The starting design is a 68-residue helical minibinder that has no well-defined position on its target, a DUF4625 domain-containing protein from Bacteroidota. Nothing here is measured: all structures and effects on binding are computed.

Target sequence: MKNIVWLLVMVIGTLSSCSKMNDTQKPYLNDGDLYYAGAPYNVVVISKVNSVDIQFKKTADPNILKYVIYWNNRANSQDVTPSEDAIEKVTIPNLAKGNYSFELIAVDKSGNKSKVVYAAGIVN

Starting design: SPSEELRENIRELLEMALDALEEEGDIEKAIEIIQMVLQIIERNGDPEVEYIKEPLEEILEMLKEEAQ

Here is the predicted structure of the unmutated complex.
């Protein structure tokens, strides 16, 4: 419905309005809070029976050691070793039917962590 | 900052819900995504995103009526 779409667009817009501290000079500096590994992006969660497939794109950062995917309030995790492919594909098996939120991070060889990337999916 | 990252990720999820509505016509997919966003907001308890909870709940109810 058109009203629903407009309301949703307005909500999305309010989330973007707090970007005034977001400038292109965001320092890639040696102070502890500014060290982010290259975060995964374009995360897609594909629903399956008792599992999901998660696909994501990697940055061109050659220093990434692994990705970690968390679910169930971080009670569960699965490590992903990067392949040479630009798109990583991983299956999270043995999931009960239901709604899941996933948290993805990249960890580089120096132990730096990316920002958390949130994704949502449904297990059939 | 963690708050900015949370806001950015929630925005991306809501854009996926918007695409489901506009590009795919898939109301059920949009409902599912919005439900998960509400869970993320509740689990994080971050005031920088808390304010969208009520509008999203209203949108969710409207979508559920459309899906019937």
């Amino acid at each position: 419905m058109k009203n629903i779409v407009w309301l949703l667009v307005m909500v999305i817009g309010t989330l973007s309005s707090c970007s005034k501290m977001n400038d292109t000079q965001k320092p890639y500096l040696n102070d502890g809070d500014l060290y982010y590994a290259g975060a995964p992006y374009n995360v897609v969660v594909i629903s399956k029976v008792n599992s999901v497939d998660i696909q994501f794109k990697k940055t061109a950062d050659p220093n990434i050691l692994k990705y970690v995917i968390y679910w169930n309030n971080r009670a569960n995790s699965q490590d992903v070793t990067p392949s040479e492919d630009a798109i990583e594909k991983v299956t999270i098996p043995n999931l009960a039917k239901g709604n899941y939120s996933f948290e993805l991070i990249a960890v580089d060889k120096s132990g730096n962590k990316s920002k958390v990337v949130y994704a949502a999916g449904i297990v059939n | 900052s963690p708050s900015e990252e949370l806001r950015e990720n929630i925005r991306e999820l809501l854009e996926m819900a918007l695409d489901a509505l506009e590009e795919e016509g898939d109301i059920e997919k949009a409902i599912e995504i919005i439900q998960m966003v509400l869970q993320i907001i509740e689990r994080n308890g971050d005031p920088e995103v808390e304010y969208i909870k009520e509008p999203l709940e209203e949108i969710l109810e409207m979508l559920k009526e459309e899906a019937q």

Each step changes the baseline, the best binder so far, and is compared with it.

## Step 1: E22T

E22T shortens and neutralizes a side chain in binder helix 1, whose contacts are uncertain. The calculation is indifferent. The binder still does not settle, and the starting design remains the baseline.

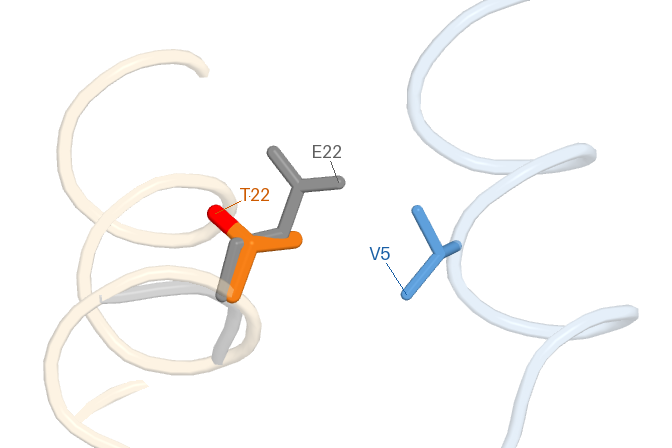
E22T near target V5, with the old binder overlaid on the new pose, the old side chain gray, the new one orange and target residues blue. Throughout, dashed lines are the polar contacts of just the one model drawn; some don't hold up in repeat predictions, and the text doesn't count them.

## Step 2: L13I

L13I replaces a helix 1 leucine, also without reliable contacts, with its isomer. Predicted binding is about the same. The pose stays uncertain, and the change is dropped.

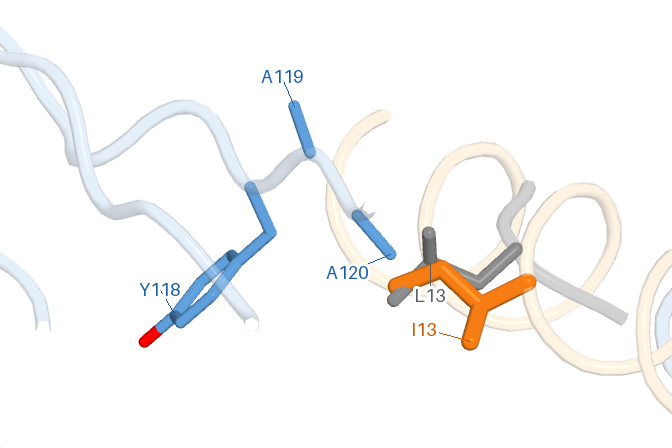
L13I with target Y118, A119 and A120.

## Step 3: R7L + Y51H

R7L + Y51H alters helices 1 and 3, where neither old residue has an identifiable partner. The pair brings no predicted gain or loss. No dependable pose emerges, so the baseline stands.

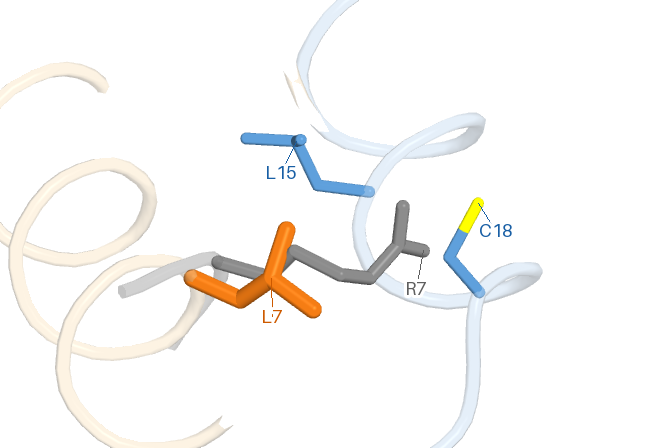
R7L near target L15 and C18, with the old binder overlaid on the new pose.

## Step 4: N44E

N44E puts an acid in place of a helix 2 asparagine with no assignable contacts. The calculation strongly favors it, and it becomes the baseline. The binder now has a defined pose, with E44 resting against target Y118 and hydrogen bonding to it. The longer side chain plausibly brings a good acceptor within reach of the tyrosine.

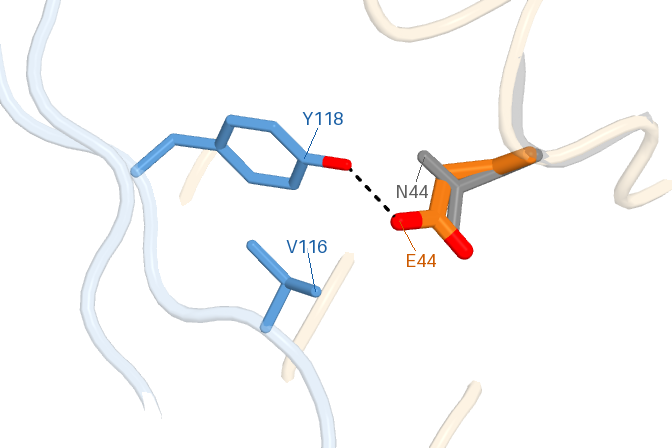
N44E near target V116 and Y118, with the old binder overlaid on the new pose.

## Step 5: E44D

E44D keeps the charge but shortens the side chain bonded to target Y118. The predicted loss is large, so E44 stays. D44 finds no lasting partner, and binder N9 loses its bond to the target Y118 backbone, although binder L13 and M36 now touch that tyrosine. Charge alone seems insufficient without glutamate's reach.

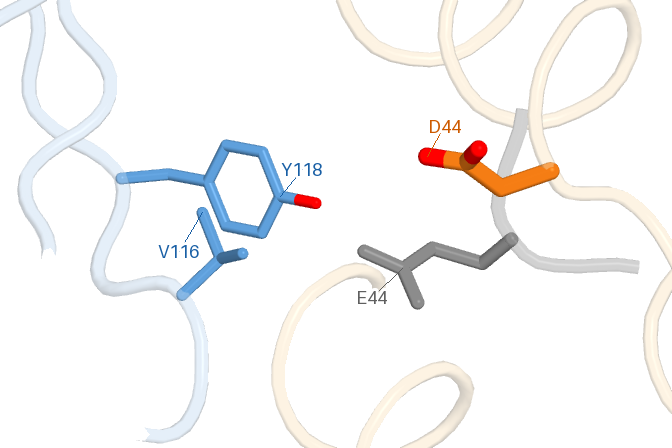
E44D with target V116 and Y118.

## Step 6: K29R + Q35K

K29R + Q35K changes helix 2, where K29 lies against target I122 and Q35 has no consistent partner. The pair far outperforms the baseline in silico, and both are carried forward. R29 keeps the I122 contact and hydrogen bonds to target N99, taking over from binder E32, while binder M36 gains target Y118 and A119. K35 makes no stable contact. Arginine's hydrogen-bonding head is a plausible explanation, but neither change is tested alone.

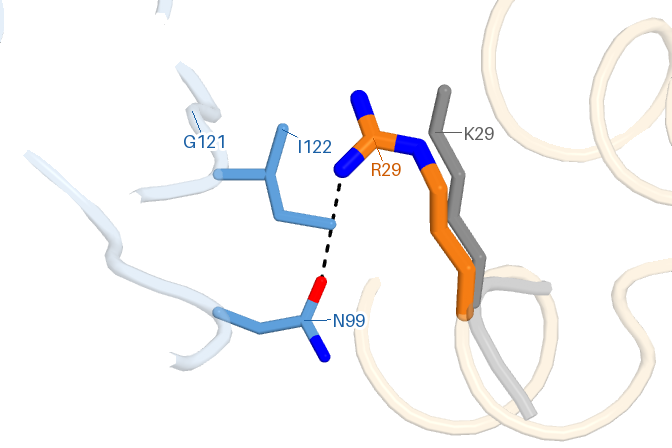
K29R with target N99, G121 and I122.

## Step 7: E4Q

E4Q neutralizes a helix 1 residue that only grazes target S19 and N22. The prediction hardly moves, and E4 stays. Q4 brushes target S19 and D23, probably too lightly to matter.

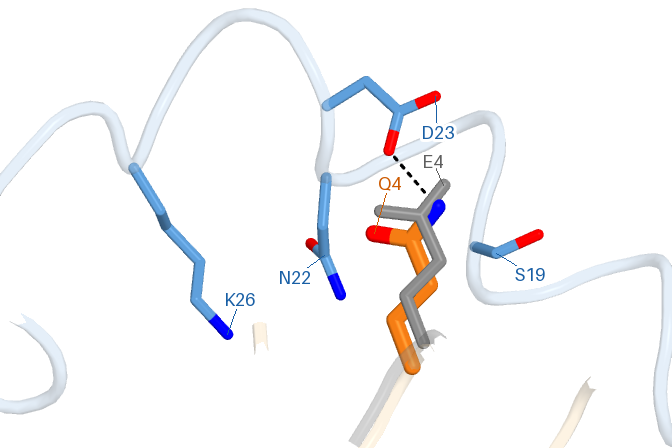
E4Q with target S19, N22, D23 and K26.

## Step 8: R43L

R43L replaces a helix 2 arginine that forms a salt bridge with target E103 and leans on target R74 despite their like charges. It is predicted to weaken binding sharply and is discarded. L43 holds no contact, and binder P2 and M36 lose target K115 and Y118, respectively. The salt bridge likely outweighs the nearby repulsion.

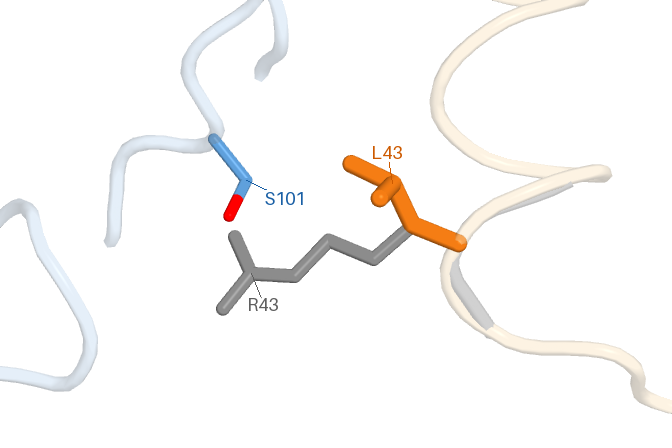
R43L near target S101, with the old binder overlaid on the new pose.

## Step 9: L13I

L13I returns, now with binder L13 resting on target A119. This time it underperforms by a wide margin in silico, and L13 stays. I13 meets target Y118 and A120 instead, binder M36 switches partners, and binder L14 loses target L8. Branching near the backbone may disturb the fit. The neutral result in step 2 probably reflects having no settled interface to disturb.

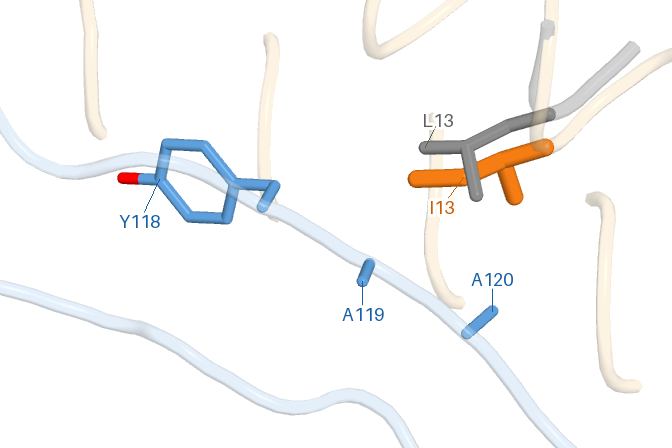
L13I with target Y118, A119 and A120.

## Step 10: E4R

E4R reverses the charge of the residue skimming target S19 and N22. The computed outcome is a tie, leaving the baseline intact. R4 has no persistent contact. With acidic, neutral and basic residues faring alike, this position looks peripheral.

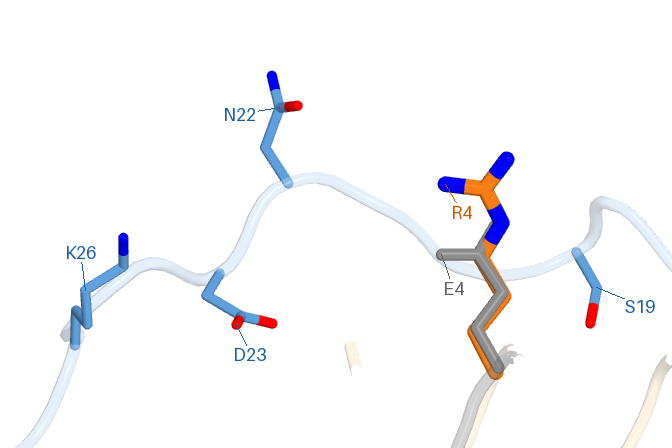
E4R with target S19, N22, D23 and K26.

## Step 11: R11K + E44Y

R11K + E44Y replaces a helix 1 arginine touching target I12 and L15, along with the glutamate bonded to target Y118. The calculation strongly disfavors the pair, and neither is kept. K11 retains its partners and adds a hydrogen bond to target S16. Y44 trades Y118 for the target V116 backbone, and binder I10 loses target L15. Step 5 makes position 44 the likelier cause, though this step cannot separate the two.

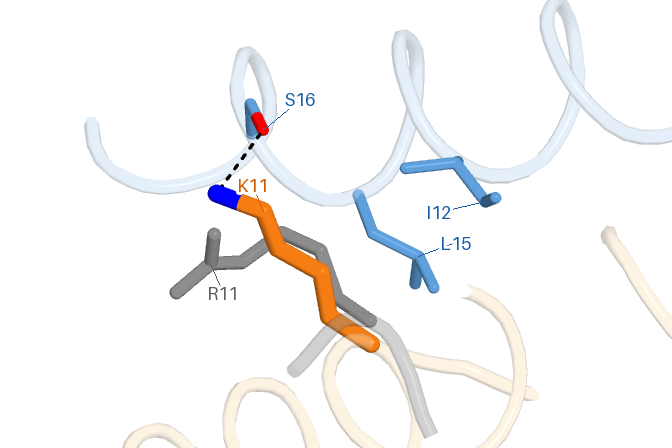
R11K with target I12, L15 and S16.

## Step 12: N9H

N9H changes a helix 1 asparagine that touches target Y118 and bonds to its backbone. The result is a clear predicted gain, and H9 joins the baseline. It hydrogen bonds to target S101 and nestles against S101, Y118, A119 and A120. Binder L6, E12 and M16 gain contacts on the target's strands, while binder P2, L13 and R29 lose some packing. Histidine may suit this surface by combining a flat ring with a polar nitrogen.

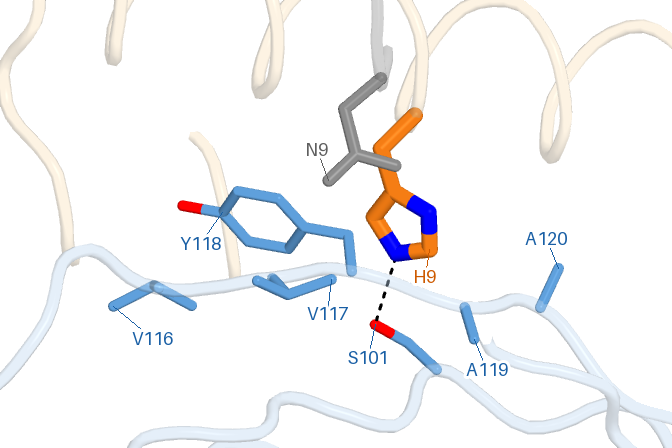
N9H with target S101 and V116 through A120.

## Step 13: E15R

E15R reverses a helix 1 charge lying against target I12. It performs on a par with the baseline in silico and is set aside. R15 only skims I12, a nonpolar partner unlikely to prefer either charge.

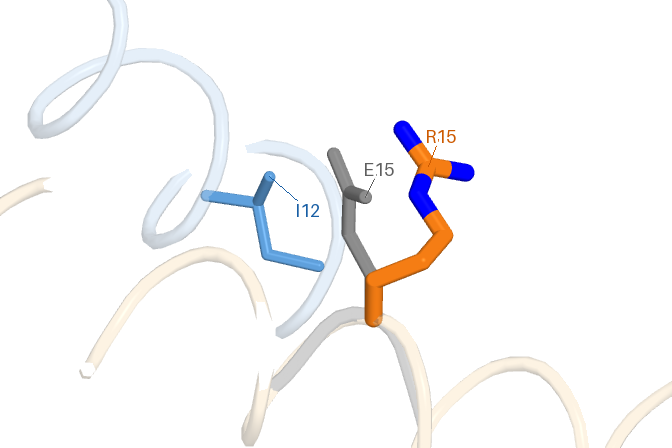
E15R with target I12.

## Step 14: R7L + I10K

R7L + I10K changes helix 1 residues that both rest on target L15, with R7 also bonding to the backbone of target T14 and L15. The pair is predicted to weaken binding and is dropped. L7 merely brushes target L15 and C18, K10 hardly reaches L15, and binder E44 loses a salt bridge it has by now formed with target R74. Looser packing around L15 may be responsible, but neither change can be singled out.

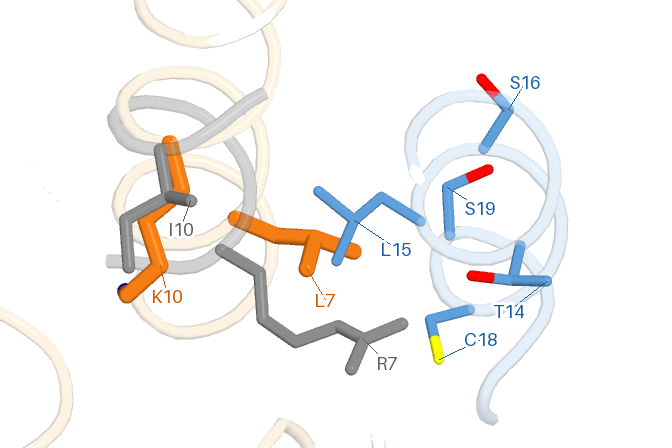
R7L + I10K with target T14, L15, S16, C18 and S19.

## Step 15: Q39S + I52V

Q39S + I52V trims a helix 2 residue touching target N73 and a helix 3 residue touching target V11 and L15. The calculation shows no real preference, so the baseline holds. V52 keeps both partners, S39 scarcely meets N73, and binder R7 loses its bond to target T14. The preserved hydrophobic packing may explain the tolerance.

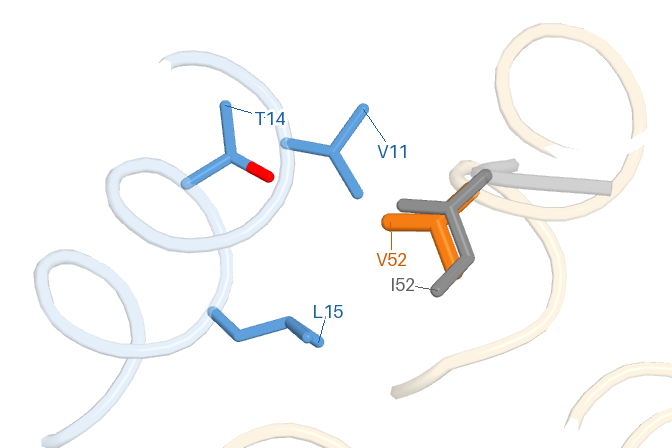
I52V with target V11, T14 and L15.

## Step 16: R7K

R7K conserves the charge of the arginine that lies on target L15 and bonds to the T14 and L15 backbone. Predicted binding is essentially unchanged, and R7 stays. K7 keeps the packing without the hydrogen bonds, suggesting that they are dispensable.

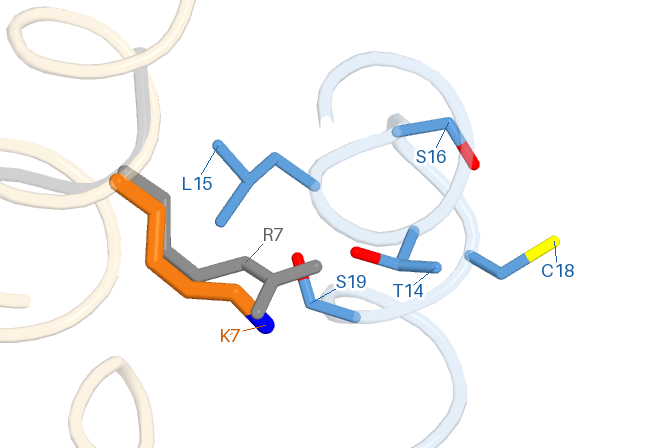
R7K with target T14, L15, S16, C18 and S19.

## Step 17: M62Y

M62Y puts an aromatic ring in helix 3, where methionine contacts target I4 and L7. It is neutral in silico and is not adopted. Y62 touches target M1 and I4 and bonds to the M1 backbone. Binder P55 and I59 gain contacts while binder I27, L56 and L63 lose some, perhaps an even trade.

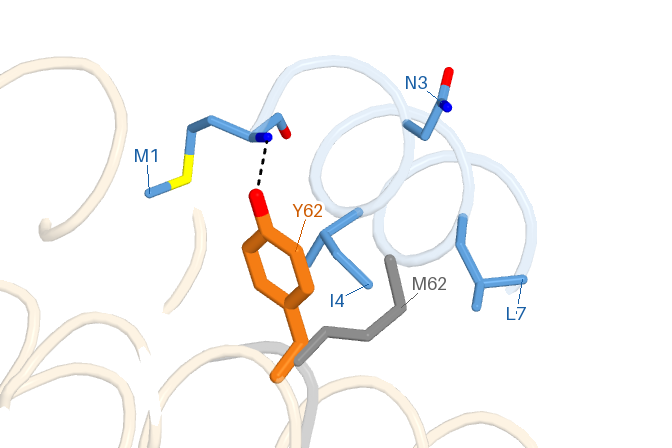
M62Y with target M1, N3, I4 and L7.

## The resulting design

The best design carries N9H + K29R + Q35K + N44E. It far outperforms the start in silico and has a confidently predicted interface.

Final sequence: SPSEELREHIRELLEMALDALEEEGDIERAIEIIKMVLQIIEREGDPEVEYIKEPLEEILEMLKEEAQ

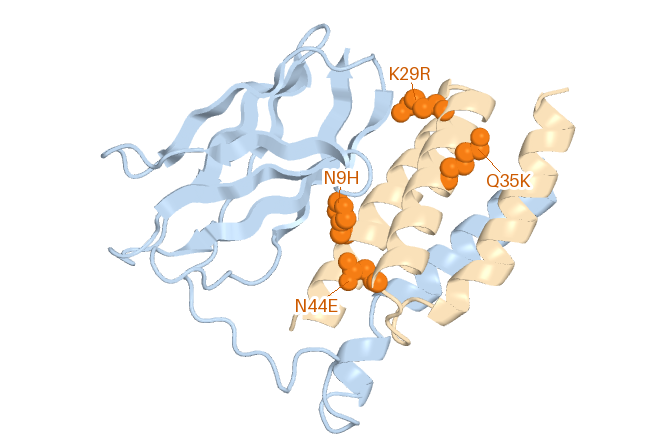
The final complex, with the target pale blue, the binder pale orange and side chains that differ from the start as orange spheres.

## What this target wants

The predictions favor a binder that covers both the target's hydrophobic N-terminal helix and its more polar strands and loops. On the polar side, they prefer glutamate at binder position 44, which first bonds to target Y118 but finally pairs with target R74. They also favor arginine at 43, bridging to target E103, histidine at 9, against target S101 and Y118 through A120, and leucine over isoleucine at 13. Binder R29, bonded to target N99, is favored together with K35.

Along the target helix, the modelled contact is mostly nonpolar packing, from binder residues including I10, L14, L18, I52, L56, I59 and M62. The calculation tolerates the alternatives tried at binder positions 4, 15, 39, 52 and 62, and lysine at 7. It argues against shortening E44 or replacing R43 with leucine, and against the pairs R11K + E44Y and R7L + I10K.